Designing a minibinder against a DUF4250 domain-containing protein

Target sequence: MNSYVPLGDPYILLSWLNMKLRDECKDLEQLCERYDLSEQTICDMVGAIGYVYEKQRNRFISKDADGE

Starting binder: MREEILKKALKMKKKIEKKFREIGIDPDNEEDLEKKLGEKDKELGKRIYSHFFYFNDIVEKLEKGEEISEDDFEYAEEIYEQLIELIEKIKQ

In silico complex, binder last:
């Protein structure tokens, strides 16, 4: 069965991740377990477009916003 | 309350749809939206589609009567503003 996870595009993946963290999953570990994903793989993909996971908001945010 | 937030979200979505029409994108054909945006601009199109996908999901949840936290809606407003800005860049 094909995965629901949109691993083909890091921007679409970013939006998908933030939607699942908002609606279904309390943290990144739970999301990765539920969807059978490698945390390293998804963090690498969205990191390539400038996003990192912020635990306090349970959301991937832009590195520029976090750095300032 | 919730009705006020939904009314605001719907007004924002209407403005997004107007902006899509201004660049030749049919907002009623959401199935081809990603492809059509990518044809306009490979990089900006992906960013626009990603932001719209997130924002529209919030609107749909509000239409269904689901609760959206104030923090989540504030983030959706940021996404909306970025989305409008990106669409304007395509016009240039």
């Amino acid at each position: 069965m094909n995965s629901y996870v949109p691993l083909g595009d890091p921007y679409i993946l970013l939006s998908w991740l933030n939607m699942k963290l908002r609606d279904e999953c309390k943290d990144l570990e739970q999301l990765c377990e539920r969807y059978d994903l490698s945390e390293q793989t998804i963090c690498d993909m969205v990191g390539a477009i400038g996003y990192v996971y912020e635990k306090q908001r349970n959301r991937f945010i832009s590195k520029d916003a976090d750095g300032e | 309350m919730r009705e006020e937030i939904l009314k605001k979200a719907l007004k924002m979505k209407k403005k997004i749809e107007k902006k899509f029409r201004e660049i030749g994108i049919d907002p009623d054909n959401e199935e081809d939206l990603e492809k059509k945006l990518g044809e306009k601009d490979k990089e900006l199109g992906k960013r626009i589609y990603s932001h719209f996908f997130y924002f529209n999901d919030i609107v749909e949840k509000l239409e269904k009567g689901e609760e959206i936290s104030e923090d989540d809606f504030e983030y959706a407003e940021e996404i909306y503003e970025q989305l409008i800005e990106l669409i304007e860049k395509i016009k240039q």

All structures and binding outcomes here are predictions from modeled complexes, not measurements.

E34L+D57K+D72I removes acids from binder helices 2, 3 and 4, whose contacts are unknown because the starting design has no reliable docking position. Does it weaken predicted binding? Yes, it does. The variant also fails to settle on the target, so contacts offer no explanation. The start remains the baseline.

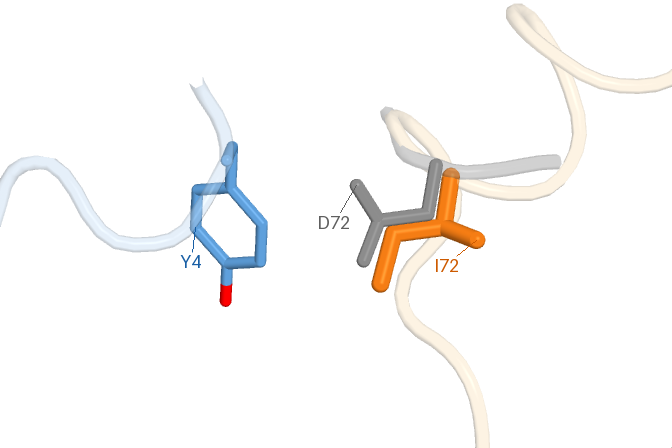
D72I near target Tyr4, with the old binder laid onto the new pose, the old side chain gray, the new one orange and target residues blue. In every panel, a dashed line is a polar contact in that particular model; the description keeps to bonds found in a majority of the models.

F53L+E85K changes helices 3 and 4 of the same unplaced binder. Weaker or stronger? Much stronger in the prediction, and this becomes the baseline. Leu53 grazes target Ile12, Ser15 and Met19, while Lys85 finds no lasting partner. The smaller leucine may let helix 3 seat against the target, but neither mutation can be credited alone.

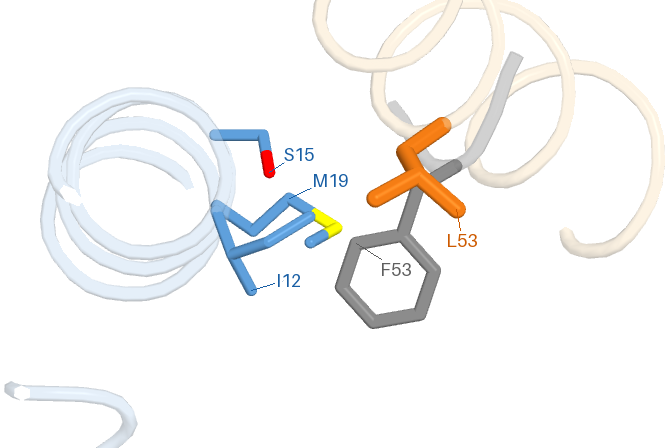
F53L with target Ile12, Ser15 and Met19.

In E34Y+I68M+L83I, the outgoing Glu34 sits near the like-charged target Asp9, while binder Ile68, in a loop, and Leu83, in helix 4, stay off the target. Should this stick better? Yes, predicted binding improves, and all three mutations are kept. Tyr34 hydrogen-bonds to target Asp9 and rests against it and Ile12, while the other two still make no stable contact. Binder His51 gains packing and a hydrogen bond with target Tyr51, though binder Glu43 loses its bond to target Tyr11. Replacing repulsion with a hydrogen bond is a plausible, unisolated cause.

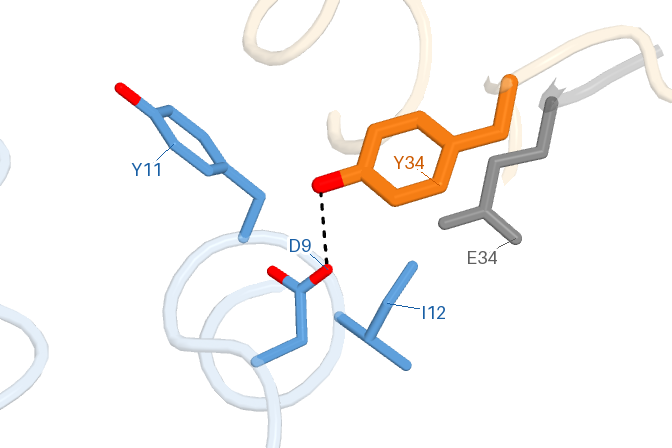
E34Y with target Asp9, Tyr11 and Ile12.

E43M replaces a helix 3 glutamate that now only brushes target Tyr11. Does it weaken binding? No, predicted binding looks unaffected. Methionine touches the same ring just as lightly, suggesting that little depends on this side chain. The baseline stays.

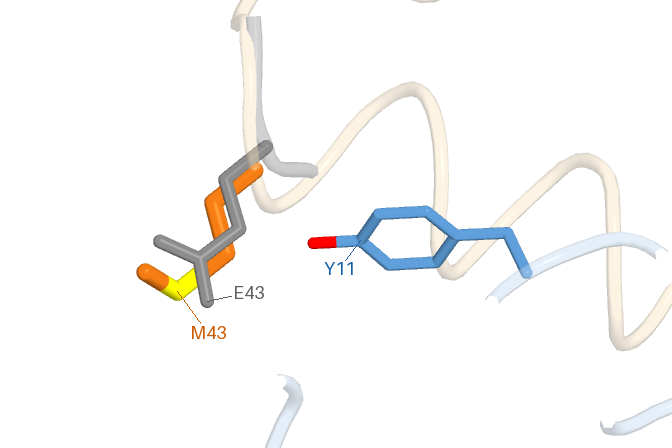
E43M with target Tyr11.

Y54W+E78D alters binder Tyr54, which lies against target Asn18, Met19 and Arg22, and Glu78, which forms a salt bridge from helix 4 to target Arg57. Weaker or stronger? Much weaker by prediction, so it is dropped. Trp54 keeps those neighbors and adds a backbone hydrogen bond to target Ser15, but Asp78 loses the bridge. Aspartate, one carbon shorter, probably cannot reach, although the bulkier tryptophan may also cost something.

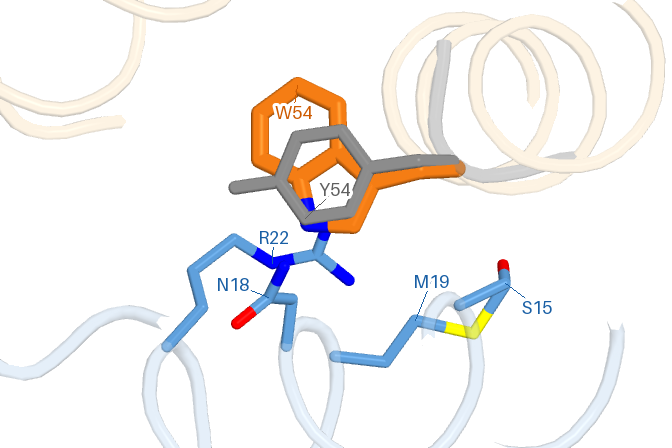
Y54W with target Ser15, Asn18, Met19 and Arg22.

E78N+Q82F+K89R changes that same bridging glutamate, along with binder Gln82 and Lys89, which skim target Gly67 and Asp66 respectively. Would you expect a tighter hold? No, modeled binding gets worse, and the baseline stands. Phe82 leans on target Glu68 and Arg89 forms a salt bridge with it, but Asn78 loses target Arg57, and binder Tyr54 slips off target Arg22. New contacts with the target's tail apparently do not repay these losses.

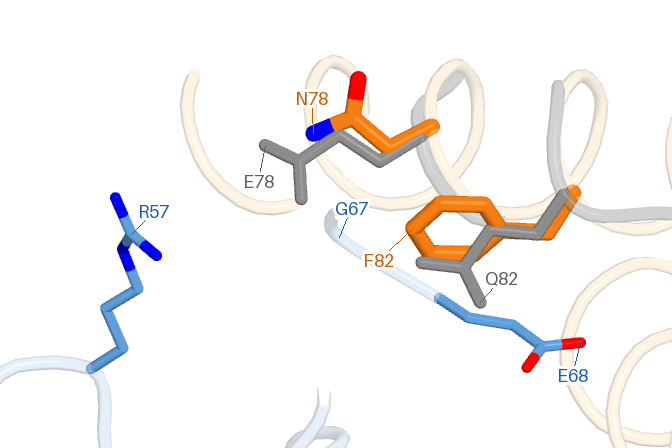
Q82F and E78N with target Arg57, Gly67 and Glu68.

R47F+Y75F+Q82L replaces binder Arg47, which lies against target Tyr11, hydrogen-bonds to the Ile49 backbone and pairs with Asp66. It also changes binder Tyr75, resting on target Arg59, and the lightly engaged Gln82. Does predicted binding weaken? Yes, sharply, and the variant is discarded. The binder docks differently, with Phe47 on target Tyr11 and Leu14, Phe75 on Ile12, Ser15, Trp16 and Met19, and Leu82 just reaching Ser15. Losing the arginine's polar contacts may unseat it, but three changes blur the cause.

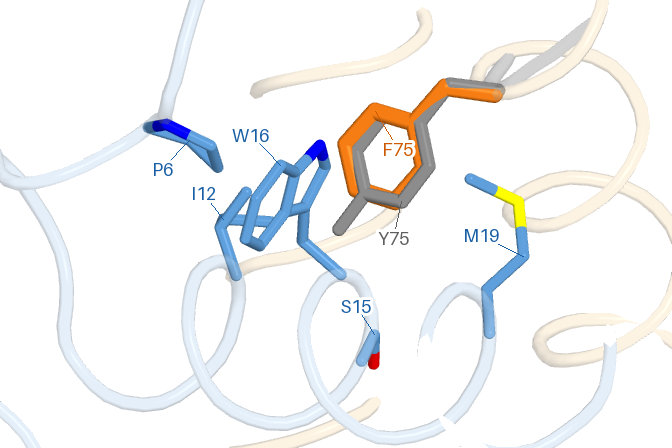
Y75F with target Pro6, Ile12, Ser15, Trp16 and Met19, the old binder laid onto the new pose.

K85Q replaces a binder lysine that, in the current baseline, lies along target Glu68 and hydrogen-bonds to its backbone. Weaker or stronger? Weaker, the model predicts, so lysine stays. Gln85 holds no steady contact. A long, positive side chain probably suits this acidic tail better than a shorter, neutral one.

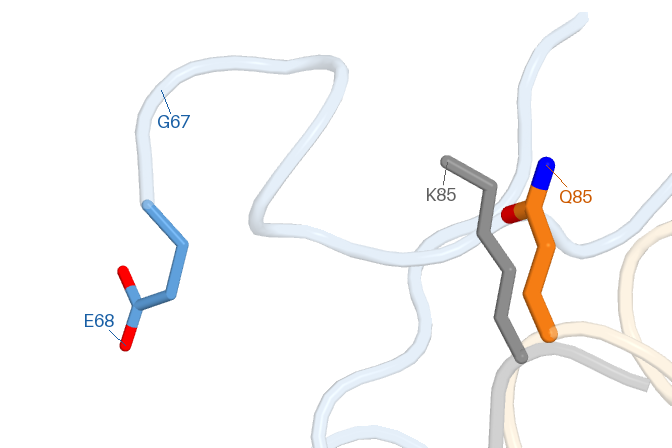
K85Q with target Gly67 and Glu68.

S50G removes a helix 3 side chain that nestles against target Tyr11 and hydrogen-bonds to its backbone. Does the binder stick better? No, predicted binding worsens, and serine is retained. Gly50 makes a backbone hydrogen bond to target Ser15, and binder Glu43 regains target Tyr11. However, binder His51 loses target Tyr51, and binder Leu53 shifts from target Ser15 to Ile12. Serine likely helps position the helix, which glycine may also make floppier.

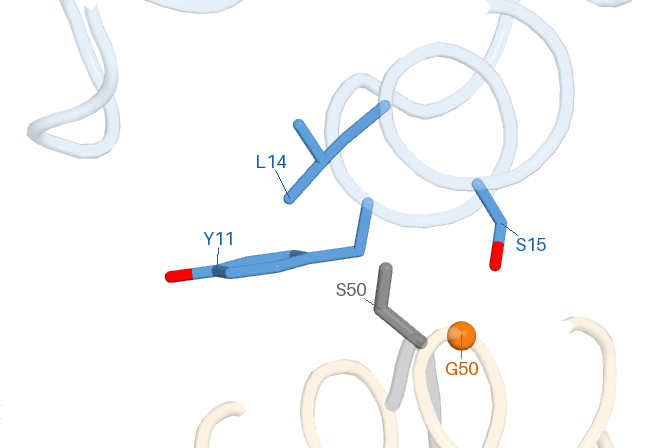
S50G with target Tyr11, Leu14 and Ser15.

E43K+D57S+Y75F changes binder Glu43, at the edge of target Tyr11, and Tyr75, on target Arg59. The third residue, binder Asp57, touches target Met19 and bridges to Arg22, close to the like-charged Asp23. Does this weaken binding? Yes, in the prediction, so it is set aside. In an altered pose, Lys43 reaches target Gly50, Tyr51, Ser62 and Asp64, Ser57 loses contact, and Phe75 lies on Pro6, Ile12, Ser15, Trp16 and Met19. The missing bridge to Arg22 is one possible cause.

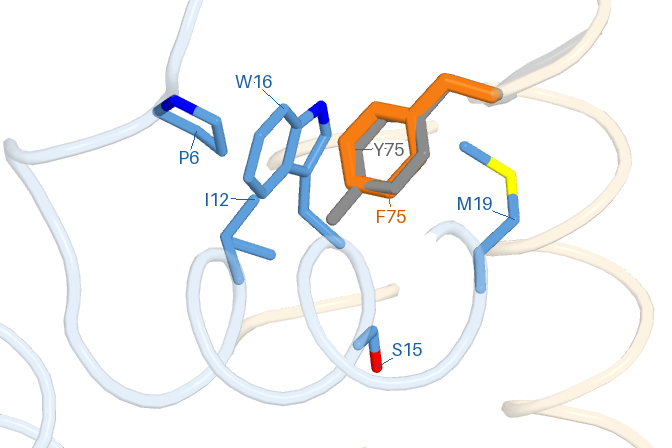
Y75F with target Pro6, Ile12, Ser15, Trp16 and Met19, the old binder laid onto the new pose.

Y75F alone takes just the hydroxyl off the binder ring that rests on target Arg59. Weaker or stronger? Predicted binding is stronger, and this becomes the baseline. Phe75 still lies against Arg59, so contacts do not explain the gain, though shedding a poorly satisfied hydroxyl could. The earlier losses with Y75F probably came from its companion mutations or from the combinations.

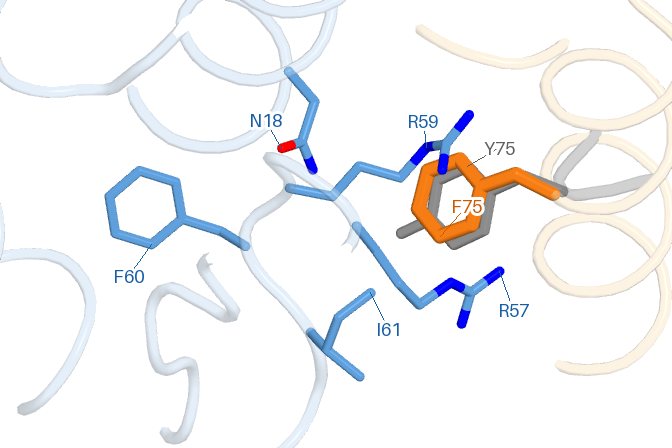
Y75F with target Asn18, Arg57, Arg59, Phe60 and Ile61.

D72Q neutralizes a helix 4 aspartate that touches target Arg22 and forms a salt bridge with target Arg59. Is a better grip expected? No, predicted binding is far worse, and aspartate stays. The binder changes pose, leaving Gln72 against target Tyr4. This single mutation suggests that an acid by the two arginines helps fix the binder's orientation.

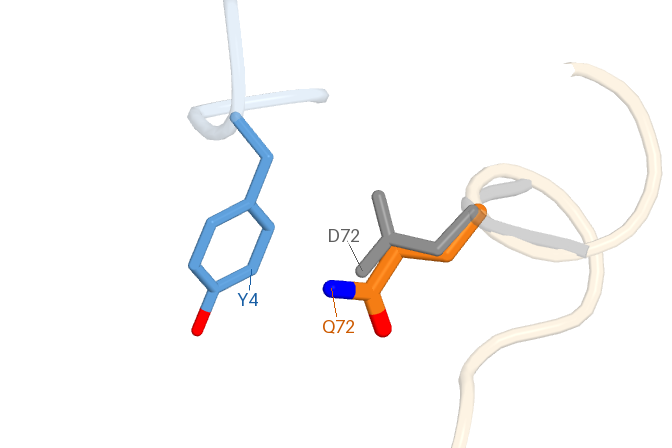
D72Q with target Tyr4, the old binder laid onto the new pose.

K42G+E43R+L44R rewrites a stretch of binder helix 3 where only Glu43 engages the target, hydrogen-bonding to Tyr11 in this baseline. Does it weaken binding? No, the prediction hardly moves, and the baseline is kept. Gly42 stays clear, Arg43 brushes target Tyr11 and Ile49, and Arg44 bridges to target Glu68. Binder Lys89 also meets Glu68, and binder Tyr54 gains a backbone hydrogen bond to target Ser15. These additions may be worth little, or may be offset by the glycine.

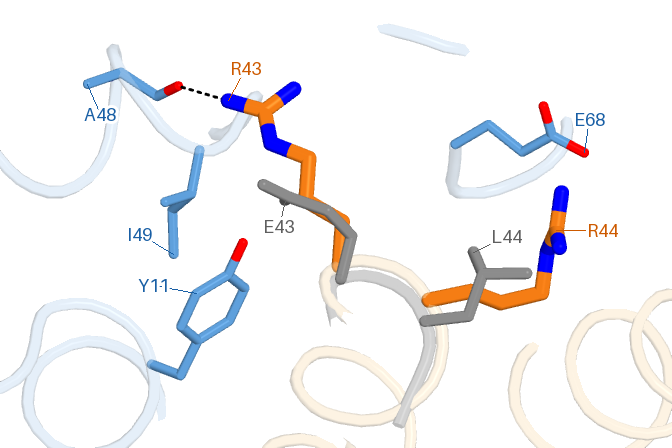
E43R and L44R with target Tyr11, Ala48, Ile49 and Glu68.

R47Q+E78I removes binder Arg47, with its hold on target Tyr11 and the Ile49 backbone, and binder Glu78, the partner of target Arg57. Weaker or stronger? Far weaker in the model, so neither is kept. The pose changes, with Gln47 retaining only target Tyr11 and Ile78 landing on target Met19. Two polar anchors vanish together, and either could account for the drop.

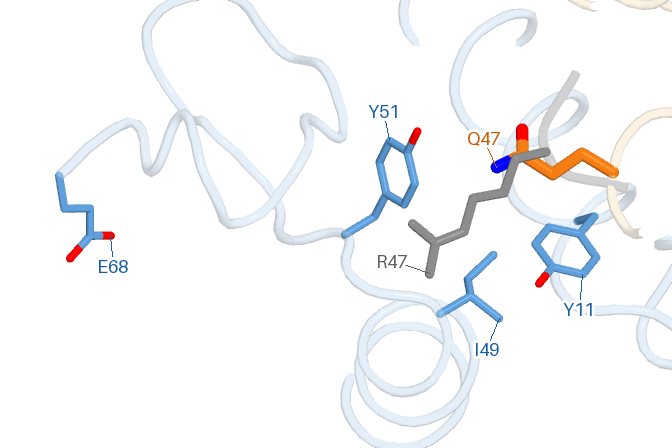
R47Q with target Tyr11, Ile49, Tyr51 and Glu68.

E78Q+K85R swaps that bridging glutamate for its amide and replaces binder Lys85, now only skimming target Asp66. Will this hold the target better? No, predicted binding falls steeply, and the baseline stands. In a different pose, Gln78 touches target Met19 and hydrogen-bonds to Arg22, while Arg85 has no steady partner. Glutamine has glutamate's reach without its charge, so the lost bridge is again a suspect.

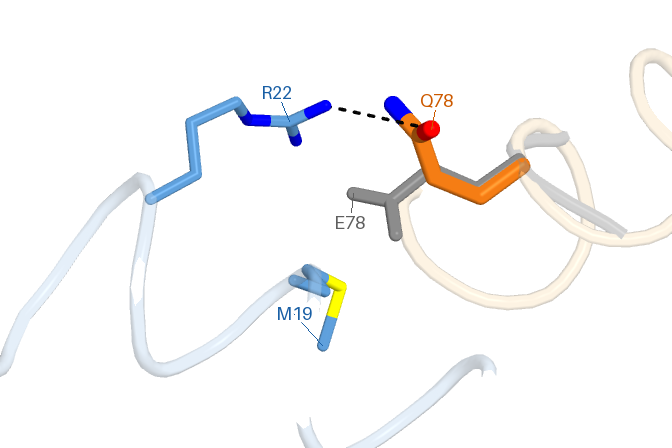
E78Q with target Met19 and Arg22, the old binder laid onto the new pose.

E43A trims away the binder side chain that hydrogen-bonds to target Tyr11. Does predicted binding weaken? No, it stays about level, and the baseline is unchanged. Ala43 just grazes Tyr11, and binder Tyr54 picks up a backbone hydrogen bond to target Ser15. Together with the methionine result, this suggests the glutamate's bond is dispensable.

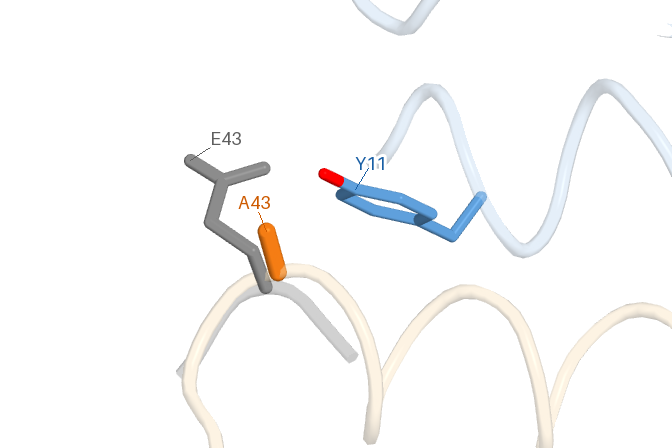
E43A with target Tyr11.

The best design overall carries E34Y+F53L+I68M+Y75F+L83I+E85K. It has a confidently modeled interface and is predicted to bind far better than the start.

Final binder: MREEILKKALKMKKKIEKKFREIGIDPDNEEDLYKKLGEKDKELGKRIYSHFLYFNDIVEKLEKGEEMSEDDFEFAEEIYEQIIKLIEKIKQ

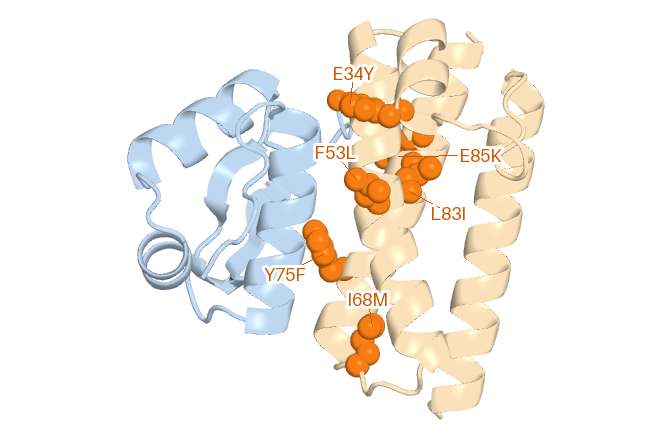
The whole final complex, with the target pale blue, the binder pale orange and side chains that differ from the start as orange spheres.

The predictions favor a binder whose helix 3 lies along the target's helix from Tyr11 to Arg22. Binder Ser50 offers a small hydrogen-bonding side chain to that target tyrosine, Leu53 and Tyr54 supply packing, and His51 meets target Tyr51. Binder Arg47 reaches the target's Ile49 backbone, and a neutral hydrogen-bonding ring at binder position 34 appears to suit target Asp9.

The target's arginines appear to want acids: binder Asp57 for Arg22, Asp71 and Asp72 for Arg59, and Glu78 for Arg57. The evidence is cleanest for Asp72. Every variant replacing Glu78 fares worse in prediction, but always with other mutations alongside. Single mutations also favor phenylalanine over tyrosine at binder position 75 and lysine over glutamine at 85, while position 43 is tolerant.

The models argue against neutralizing or shortening the anchoring acids, removing Arg47, putting glycine at binder position 50, or trading these anchors for extra contacts with the target's tail.